# Mutations in a nanobody designed against an AlpA family phage regulatory protein

Target, an AlpA family phage regulatory protein: MEPTTRKLHNLKTVSSLLDMSAPTIYRRIKNDPNFPKPHLVGGNNFWTDAQINDYIERIESGCYSS

Starting nanobody (the binder), numbered sequentially along the chain: QVQLQESGGGLVQAGGSLRLSCAASGSFSSLIYMGWYRQAPGKEREQVAGIDSGGGTDYADSVKGRFTISRDNDTVYLQMNSLKPEDTAVYYCAALDELGYGPDDDFDYWGQGTQVTVSS

The predicted pose of the binder on its target:
């Protein structure tokens, strides 16, 4: 398996990758300091691969707490 | 109680433009995210565009470059250009309240919807 290169993900992709709806994502942004916050790029919100992968890894390892 | 009031829908020919507005009123705290969703007959409701309190936007792939969401405090707008028959749907405004009681996977408030019909 080739490693994931650096990509920017929009809300739709993040929603699919995390299986979370837009309201869930935005509630997590507000209420969970460990939830990745988007970067504003050209007027649109994006998340980096690193942000998403790090979040998933924290969940897999059990290190995540809200 | 909180109300979202959509306006600006209607009938337009393909290639035309419409501008939707949605104004929030009532006893909400802070609307941290507002968006537009649409539902065509026989289809599931799908996201069209959204905007957060910091001005960050998101768009469905099918509308990017044609639709522009904008926001002035608690009123959200959707400028729809280069409209296609497949954009025909009921368009709903939705909002997430910072202190809302809604389900984790749903918005706190929904508007009643406004019909957009694009004829070929």
């Amino acid at each position: 398996m080739e490693p994931t290169t650096r990509k920017l993900h929009n809300l739709k992709t993040v929603s699919s990758l995390l299986d979370m709806s837009a309201p869930t994502i935005y509630r997590r942004i507000k209420n969970d300091p460990n939830f990745p916050k988007p970067h504003l790029v050209g007027g649109n919100n994006f998340w980096t691969d690193a942000q998403i992968n790090d979040y998933i890894e924290r969940i897999e390892s059990g290190c995540y707490s809200s | 109680q909180v109300q979202l009031q959509e306006s600006g829908g209607g009938l337009v020919q393909a290639g035309g433009s419409l501008r939707l507005s949605c104004a929030a009123s009532g006893s909400f705290s802070s609307l941290i995210y507002m968006g537009w969703y649409r539902q065509a007959p026989g289809k599931e409701r799908e996201q069209v565009a959204g905007i957060d309190s910091g001005g960050g936007t998101d768009y469905a792939d099918s509308v990017k470059g044609r639709f522009t969401i904008s926001r002035d405090n608690d009123t959200v707008y959707l400028q729809m250009n280069s409209l296609k028959p497949e954009d025909t749907a009921v368009y709903y405004c939705a909002a997430l309240d910072e202190l809302g009681y809604g389900p984790d996977d749903d918005f706190d408030y929904w508007g009643q919807g406004t019909q957009v019909t694009v004829s070929s």

All structures and binding effects described here are computed, and none has been measured.

Variant 1. By the model's reckoning, the Y33L/D106W variant is a weaker binder than the running best, here the starting design. The binder's Tyr33 (CDR1) originally packs against Tyr26 on a target helix, and the backbone of its Asp106 (CDR3) hydrogen-bonds to target Arg27. The variant yields no reliable pose, so neither mutation can be singled out.

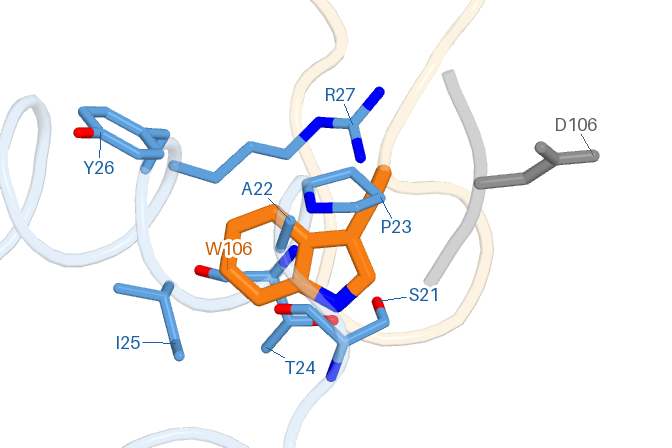
D106W near target Ser21 to Arg27, with the variant laid onto the earlier design's pose, the old side chain gray, the new one orange and target residues blue. Throughout, dashed lines are the polar contacts of just the one model drawn; the discussion ignores those that don't recur across predictions.

Variant 2. The T57I/L96I variant should bind about as well as the running best. In CDR2, Ile57 keeps a backbone pairing with target Gly43 but loses threonine's other hydrogen bonds to Gly43, Asn44 and Asn45. In CDR3, Ile96 touches target Pro23, whereas leucine also reaches Tyr26 and Arg27. The backbone of binder Asp97 gains a bond to target Lys30, which may offset some losses. The starting design is retained.

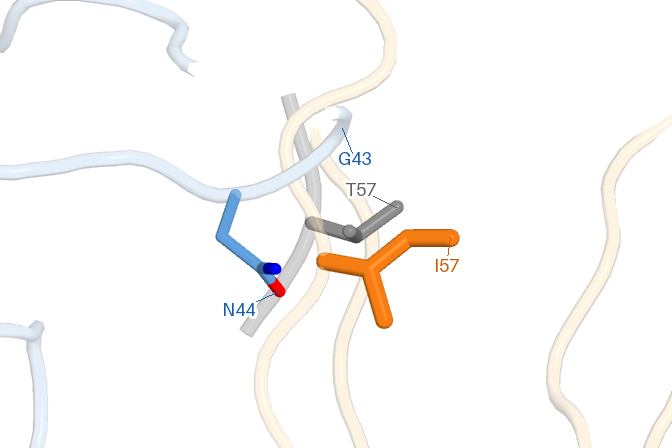
T57I beside target Gly43 and Asn44.

Variant 3. Introduced into the running best, Y33R and D106K produce a predicted loss in binding. The original contacts with target Tyr26 and Arg27 give way to an uncertain pose. Added positive charge may be unwelcome near a helix bearing Arg27, Arg28 and Lys30.

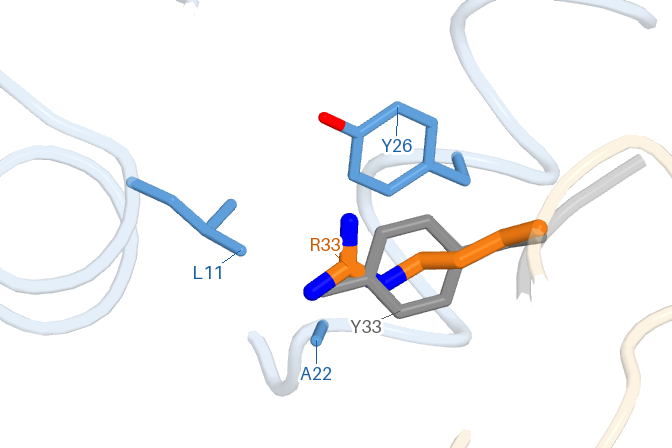
Y33R with target Leu11, Ala22 and Tyr26.

Variant 4. Y33R with E98L is likely detrimental to binding relative to the running best. Besides replacing the ring that meets target Tyr26, the pair removes the CDR3 carboxylate that forms a salt bridge with target Lys30. Either change could matter, and no dependable pose emerges to separate them.

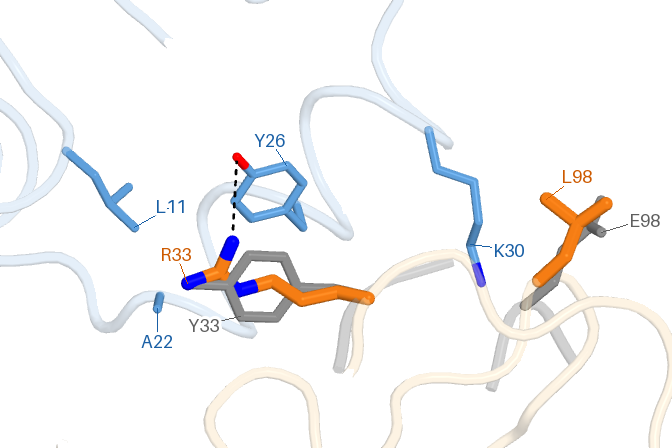
Y33R and E98L with target Leu11, Ala22, Tyr26 and Lys30.

Variant 5. The D58I/F107L variant is modelled as a weaker binder than the running best. Before mutation, the binder's Asp58 (CDR2) rests against target Leu11 and its Phe107 (CDR3) against target Pro23. Aliphatic side chains might seem suited to these nonpolar partners, but the model cannot place the variant with confidence.

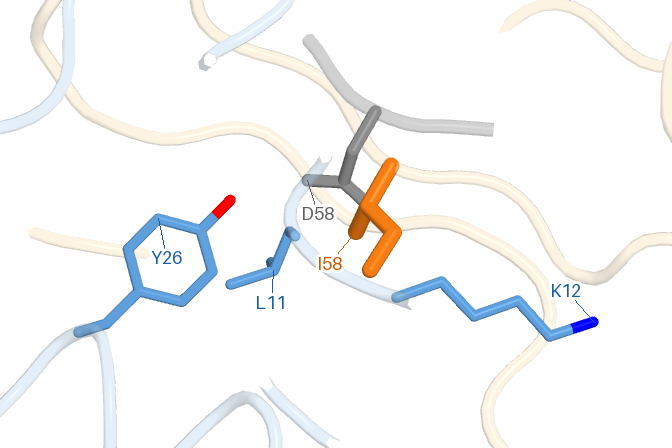
D58I with target Leu11, Lys12 and Tyr26.

Variant 6. The Y33W/P103D variant should bind less tightly than the running best. It enlarges the ring facing target Tyr26 and replaces a CDR3 proline whose backbone bonds to target Arg27. Crowding or a more flexible loop could be responsible, but the pose is too uncertain to tell.

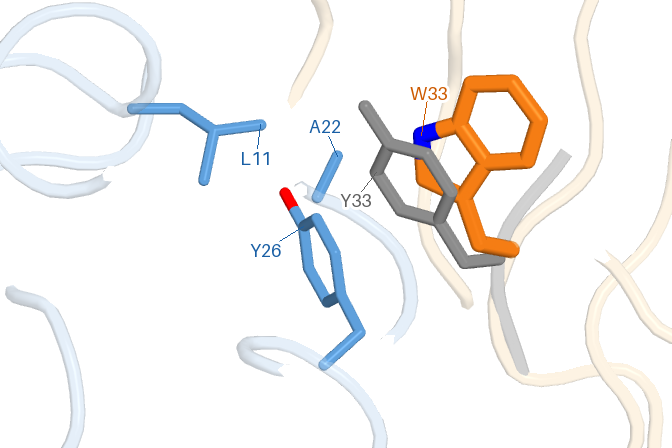
Y33W with target Leu11, Ala22 and Tyr26.

Variant 7. Introduced into the running best, D52I and D106E produce a large predicted gain in binding. In CDR2, Ile52 still packs against target Tyr26 but gives up aspartate's hydrogen bond to Asn45, on a target strand. Binder Asp58 now bonds to both of these target residues, and framework Gln47 bonds to Tyr26. Glu106 preserves the backbone bond to target Arg27. A nonpolar side chain plausibly suits the Tyr26 ring better than a carboxylate, although the two mutations are not separated. Both are carried forward.

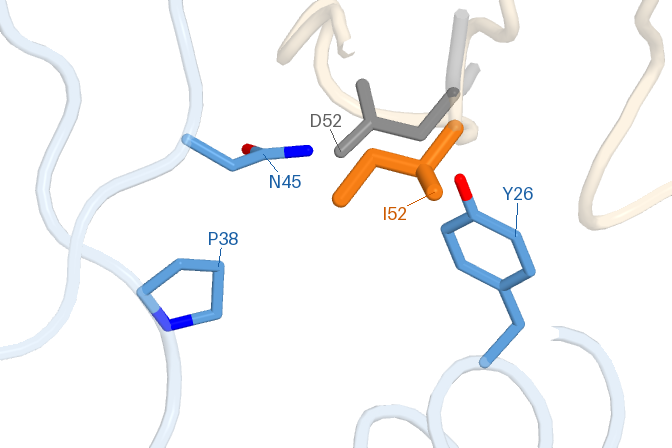
D52I with target Tyr26, Pro38 and Asn45.

Variant 8. T57I with L96I is likely beneficial for binding relative to the new running best. This time Ile57 keeps the backbone pairing with both target Gly43 and Asn45, despite losing threonine's additional bonds, and Ile96 keeps leucine's packing against target Pro23, Tyr26 and Arg27. Binder Ile52 extends to target Ile29 and Lys30, and the backbone of binder Ser53 bonds to Lys30, while a few CDR3 contacts lapse. The same pair is neutral in variant 2, so its value appears to depend on the surrounding residues. Both mutations are kept.

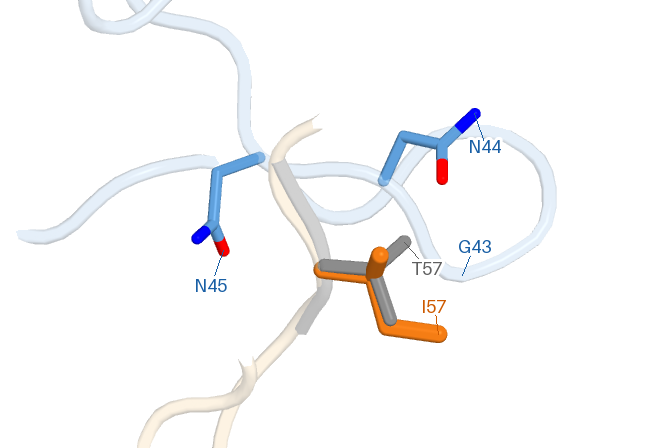
T57I beside target Gly43, Asn44 and Asn45.

Variant 9. By the model's reckoning, the I57T/D58H variant is a much weaker binder than the running best. In that design, the binder's Ile57 pairs with the target backbone, while its Asp58 packs against target Leu11 and Asn45 and hydrogen-bonds to Tyr26 and Asn45. The variant has no reliable pose. Threonine at 57 is compatible with a pose in earlier designs, so suspicion falls on the bulkier, largely uncharged histidine.

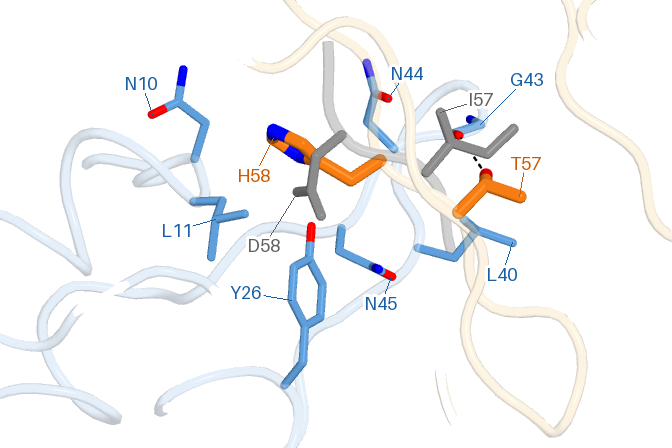
D58H and I57T with target Asn10, Leu11, Tyr26, Leu40 and Gly43 to Asn45.

Variant 10. The I57T/F107L variant should bind less tightly than the running best. Thr57 restores its extra bonds to target Gly43 and Asn44, Leu107 still meets target Pro23, and framework Asp61 regains a salt bridge with target Lys12. However, binder Ile52 and Ser53 both lose contact with target Lys30. The added polar contacts apparently do not compensate.

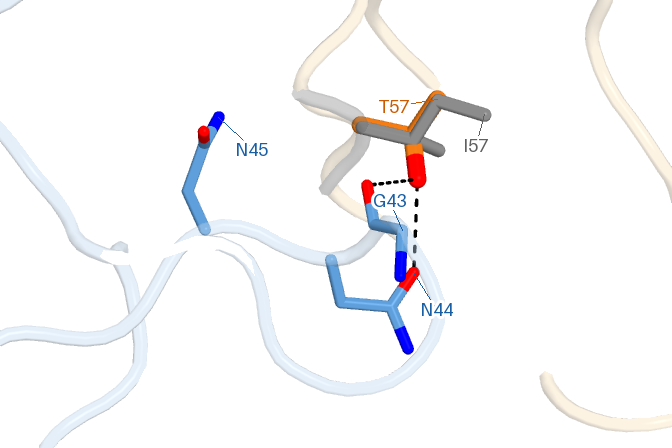
I57T beside target Gly43, Asn44 and Asn45.

Variant 11. Introduced into the running best, I52D and I57T produce a large predicted loss in binding. Both restored residues recover their original hydrogen bonds, but Asp52 packs only against target Tyr26, no longer reaching Ile29 or Lys30. Bonds from binder Gln47, Ser53 and Gly56 to target Tyr26, Lys30 and Asn45, respectively, also disappear. The loss exceeds that of variant 10, which shares I57T, suggesting that nonpolar packing at position 52 matters.

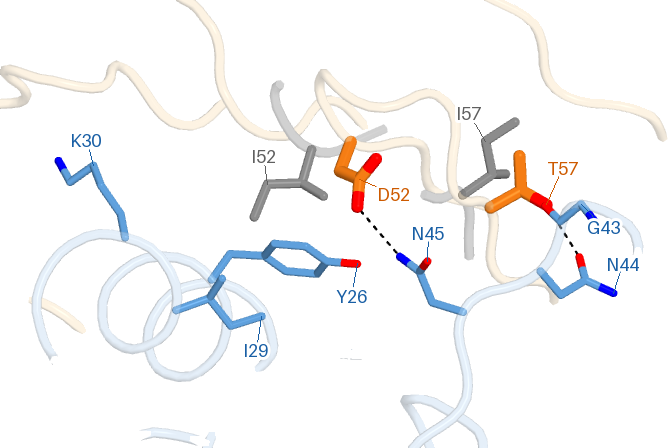
I57T and I52D with target Tyr26, Ile29, Lys30 and Gly43 to Asn45.

Variant 12. I52N with D58L is likely to be highly detrimental to binding relative to the running best. Asparagine puts a polar group where isoleucine packs along the target helix, and leucine cannot make aspartate's hydrogen bonds to target Tyr26 and Asn45. Both changes may contribute, but the model finds no convincing pose.

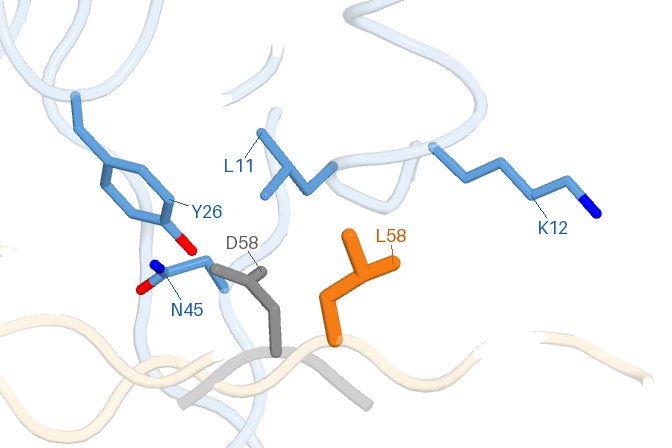
D58L with target Leu11, Lys12, Tyr26 and Asn45.

Variant 13. The Y33A/S53N variant is computed to be about as good a binder as the running best. Ala33 still touches target Tyr26, and Asn53 keeps serine's backbone bond to target Lys30. Binder Phe107 gains contact with Tyr26, while binder Ile52 loses target Ile29. The ring at position 33 thus seems dispensable in this setting. Neither mutation is carried forward.

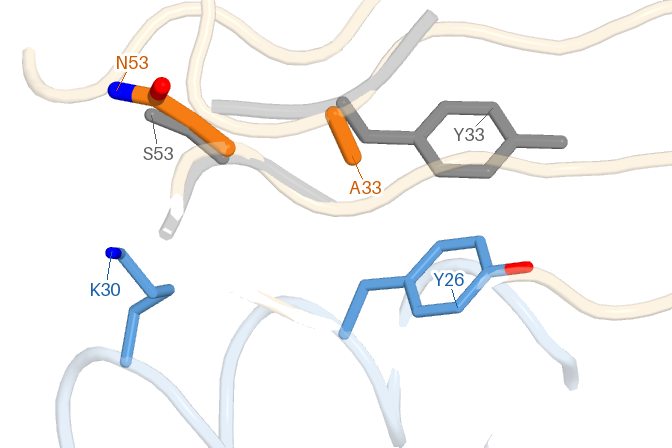
Y33A and S53N with target Tyr26 and Lys30.

Variant 14. The I57T/E106D variant should bind less tightly than the running best. Thr57 again adds bonds to target Gly43 and Asn44, and Asp106 retains the backbone bond to target Arg27. Binder Pro103 and Asp104 gain bonds to target Arg27 and Thr24, respectively, although Asp104 stops packing against Arg27. These contacts do not readily explain the decline, but extra hydrogen bonds again bring no predicted advantage.

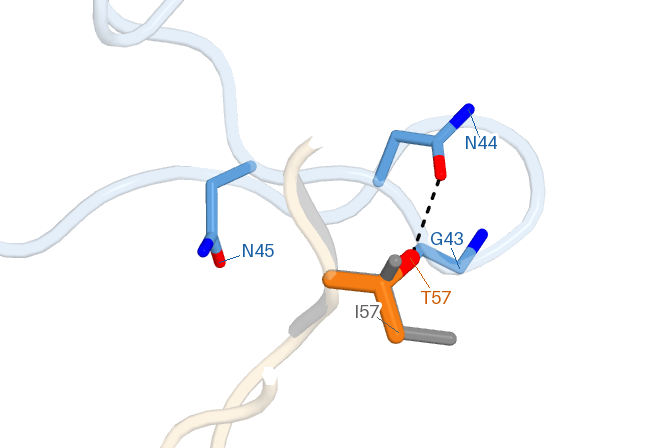
I57T beside target Gly43, Asn44 and Asn45.

Variant 15. Introduced into the running best, G56S and D58A produce a large predicted loss in binding. The binder's Gly56 (CDR2) bonds through its backbone to target Asn45, and a side chain here may crowd the site or restrict the loop. Alanine removes the carboxylate that engages target Tyr26 and Asn45. As with the other variants lacking Asp58, no trustworthy pose results.

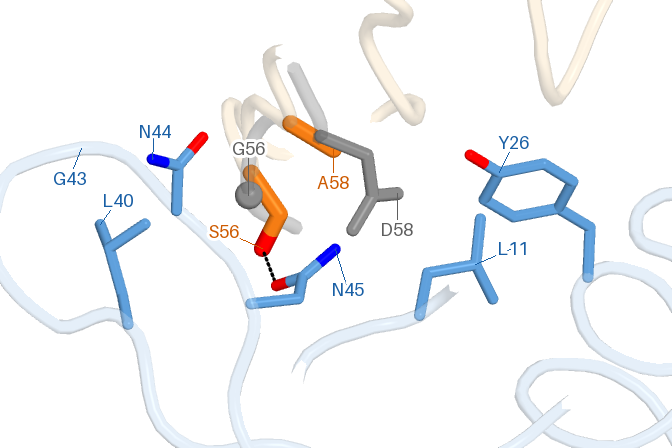
D58A and G56S with target Leu11, Tyr26, Leu40 and Gly43 to Asn45.

Variant 16. Y33W with E106W is likely detrimental to binding relative to the running best. Trp33 keeps tyrosine's packing against target Tyr26 and adds a hydrogen bond to it, and Trp106 keeps the backbone bond to target Arg27. Binder Ile52, however, loses target Ile29 and Lys30. The larger rings may shift the fit, or the lost negative charge may matter near the basic helix.

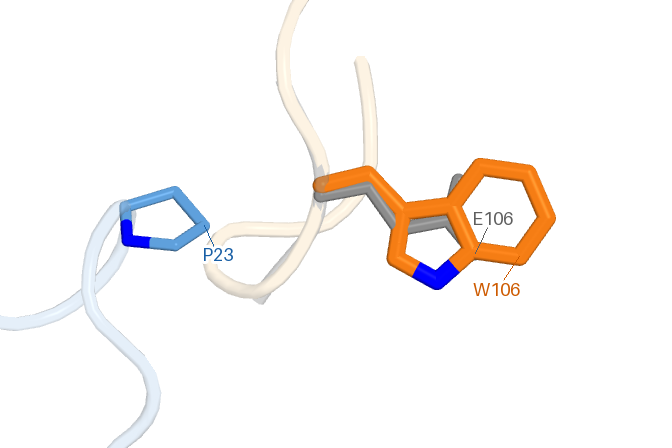
E106W near target Pro23.

Variant 17. By the model's reckoning, the G56R/I57L variant is a much weaker binder than the running best. Arg56 lies against target Asn45 without glycine's backbone bond, and Leu57 only grazes target Leu40 and Gly43 to Asn45, abandoning the backbone pairing. Binder Ile52 also loses target Ile29 and Lys30, and Ser53 its bond to Lys30, though Phe107 gains contact with target Tyr26. CDR2 appears dislodged, perhaps because it needs glycine's compactness or isoleucine's preference for an extended backbone.

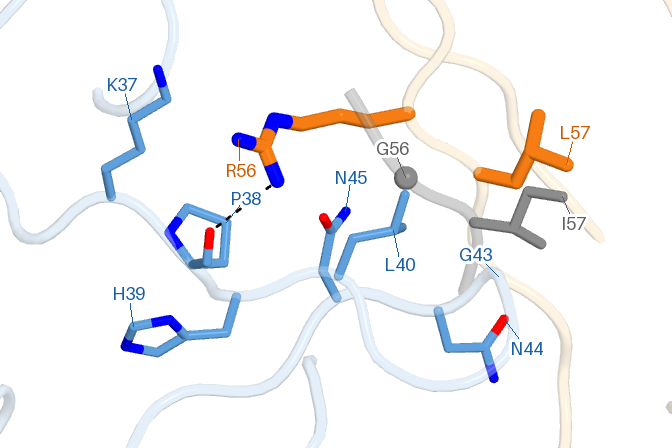
G56R and I57L with target Lys37 to Leu40 and Gly43 to Asn45.

Variant 18. The G102A/F107Y variant should bind more tightly than the running best. In CDR3, Ala102 brushes target Arg27 where glycine makes no lasting contact, and Tyr107 packs against target Pro23 as phenylalanine does. Such small contact changes leave the gain unexplained, although alanine might stiffen the loop. Both mutations are kept.

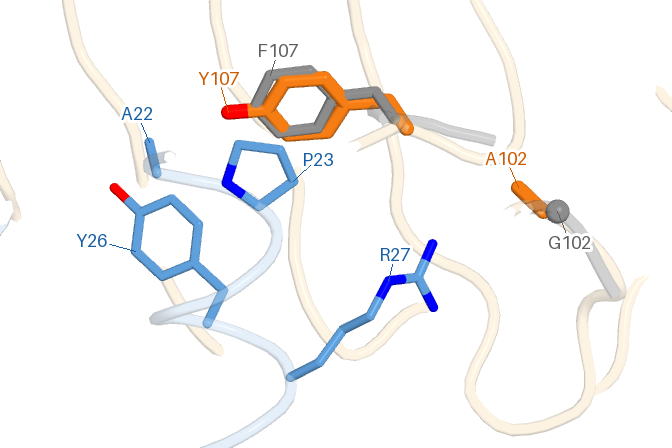
F107Y and G102A with target Ala22, Pro23, Tyr26 and Arg27.

Variant 18 is the best design overall. It carries D52I, T57I, L96I, G102A, D106E and F107Y, has a confidently modelled interface, and is predicted to bind far better than the starting nanobody.

Final sequence: QVQLQESGGGLVQAGGSLRLSCAASGSFSSLIYMGWYRQAPGKEREQVAGIISGGGIDYADSVKGRFTISRDNDTVYLQMNSLKPEDTAVYYCAAIDELGYAPDDEYDYWGQGTQVTVSS

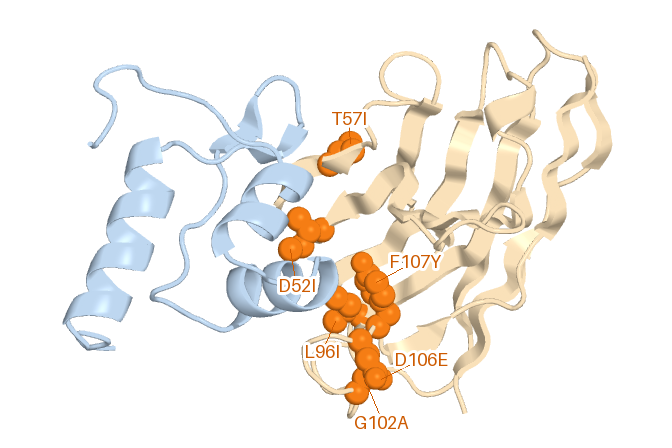
The final complex, with the target pale blue, the binder pale orange and the side chains that differ from the start as orange spheres.

The predictions favor a binder that covers the target helix from Pro23 to Lys30 while pairing with the backbone at target Gly43 and Asn45. Along the helix, they favor nonpolar packing: binder Ile52 on target Tyr26 and Ile29, Ile96 on Pro23, Tyr26 and Arg27, and an aromatic residue at 107 on Pro23. At target Gly43 and Asn45, they favor binder Gly56 and Ile57, which bond through their backbones. Binder Asp58 supplies a short carboxylate linking target Tyr26 and Asn45, with Gln47 also bonding to Tyr26. Near target Thr24 and Arg27, the favored CDR3 is acidic, with backbone bonds from Asp104 and Glu106 and a salt bridge from Asp108 to Arg27.

The predictions disfavor replacing binder Asp58 or Gly56, placing a polar residue at 52, returning to threonine at 57 once Ile52 is present, and putting tryptophan or positive charge at 33 or 106. Because every variant changes two residues, these preferences are inferred from combinations rather than established for single mutations.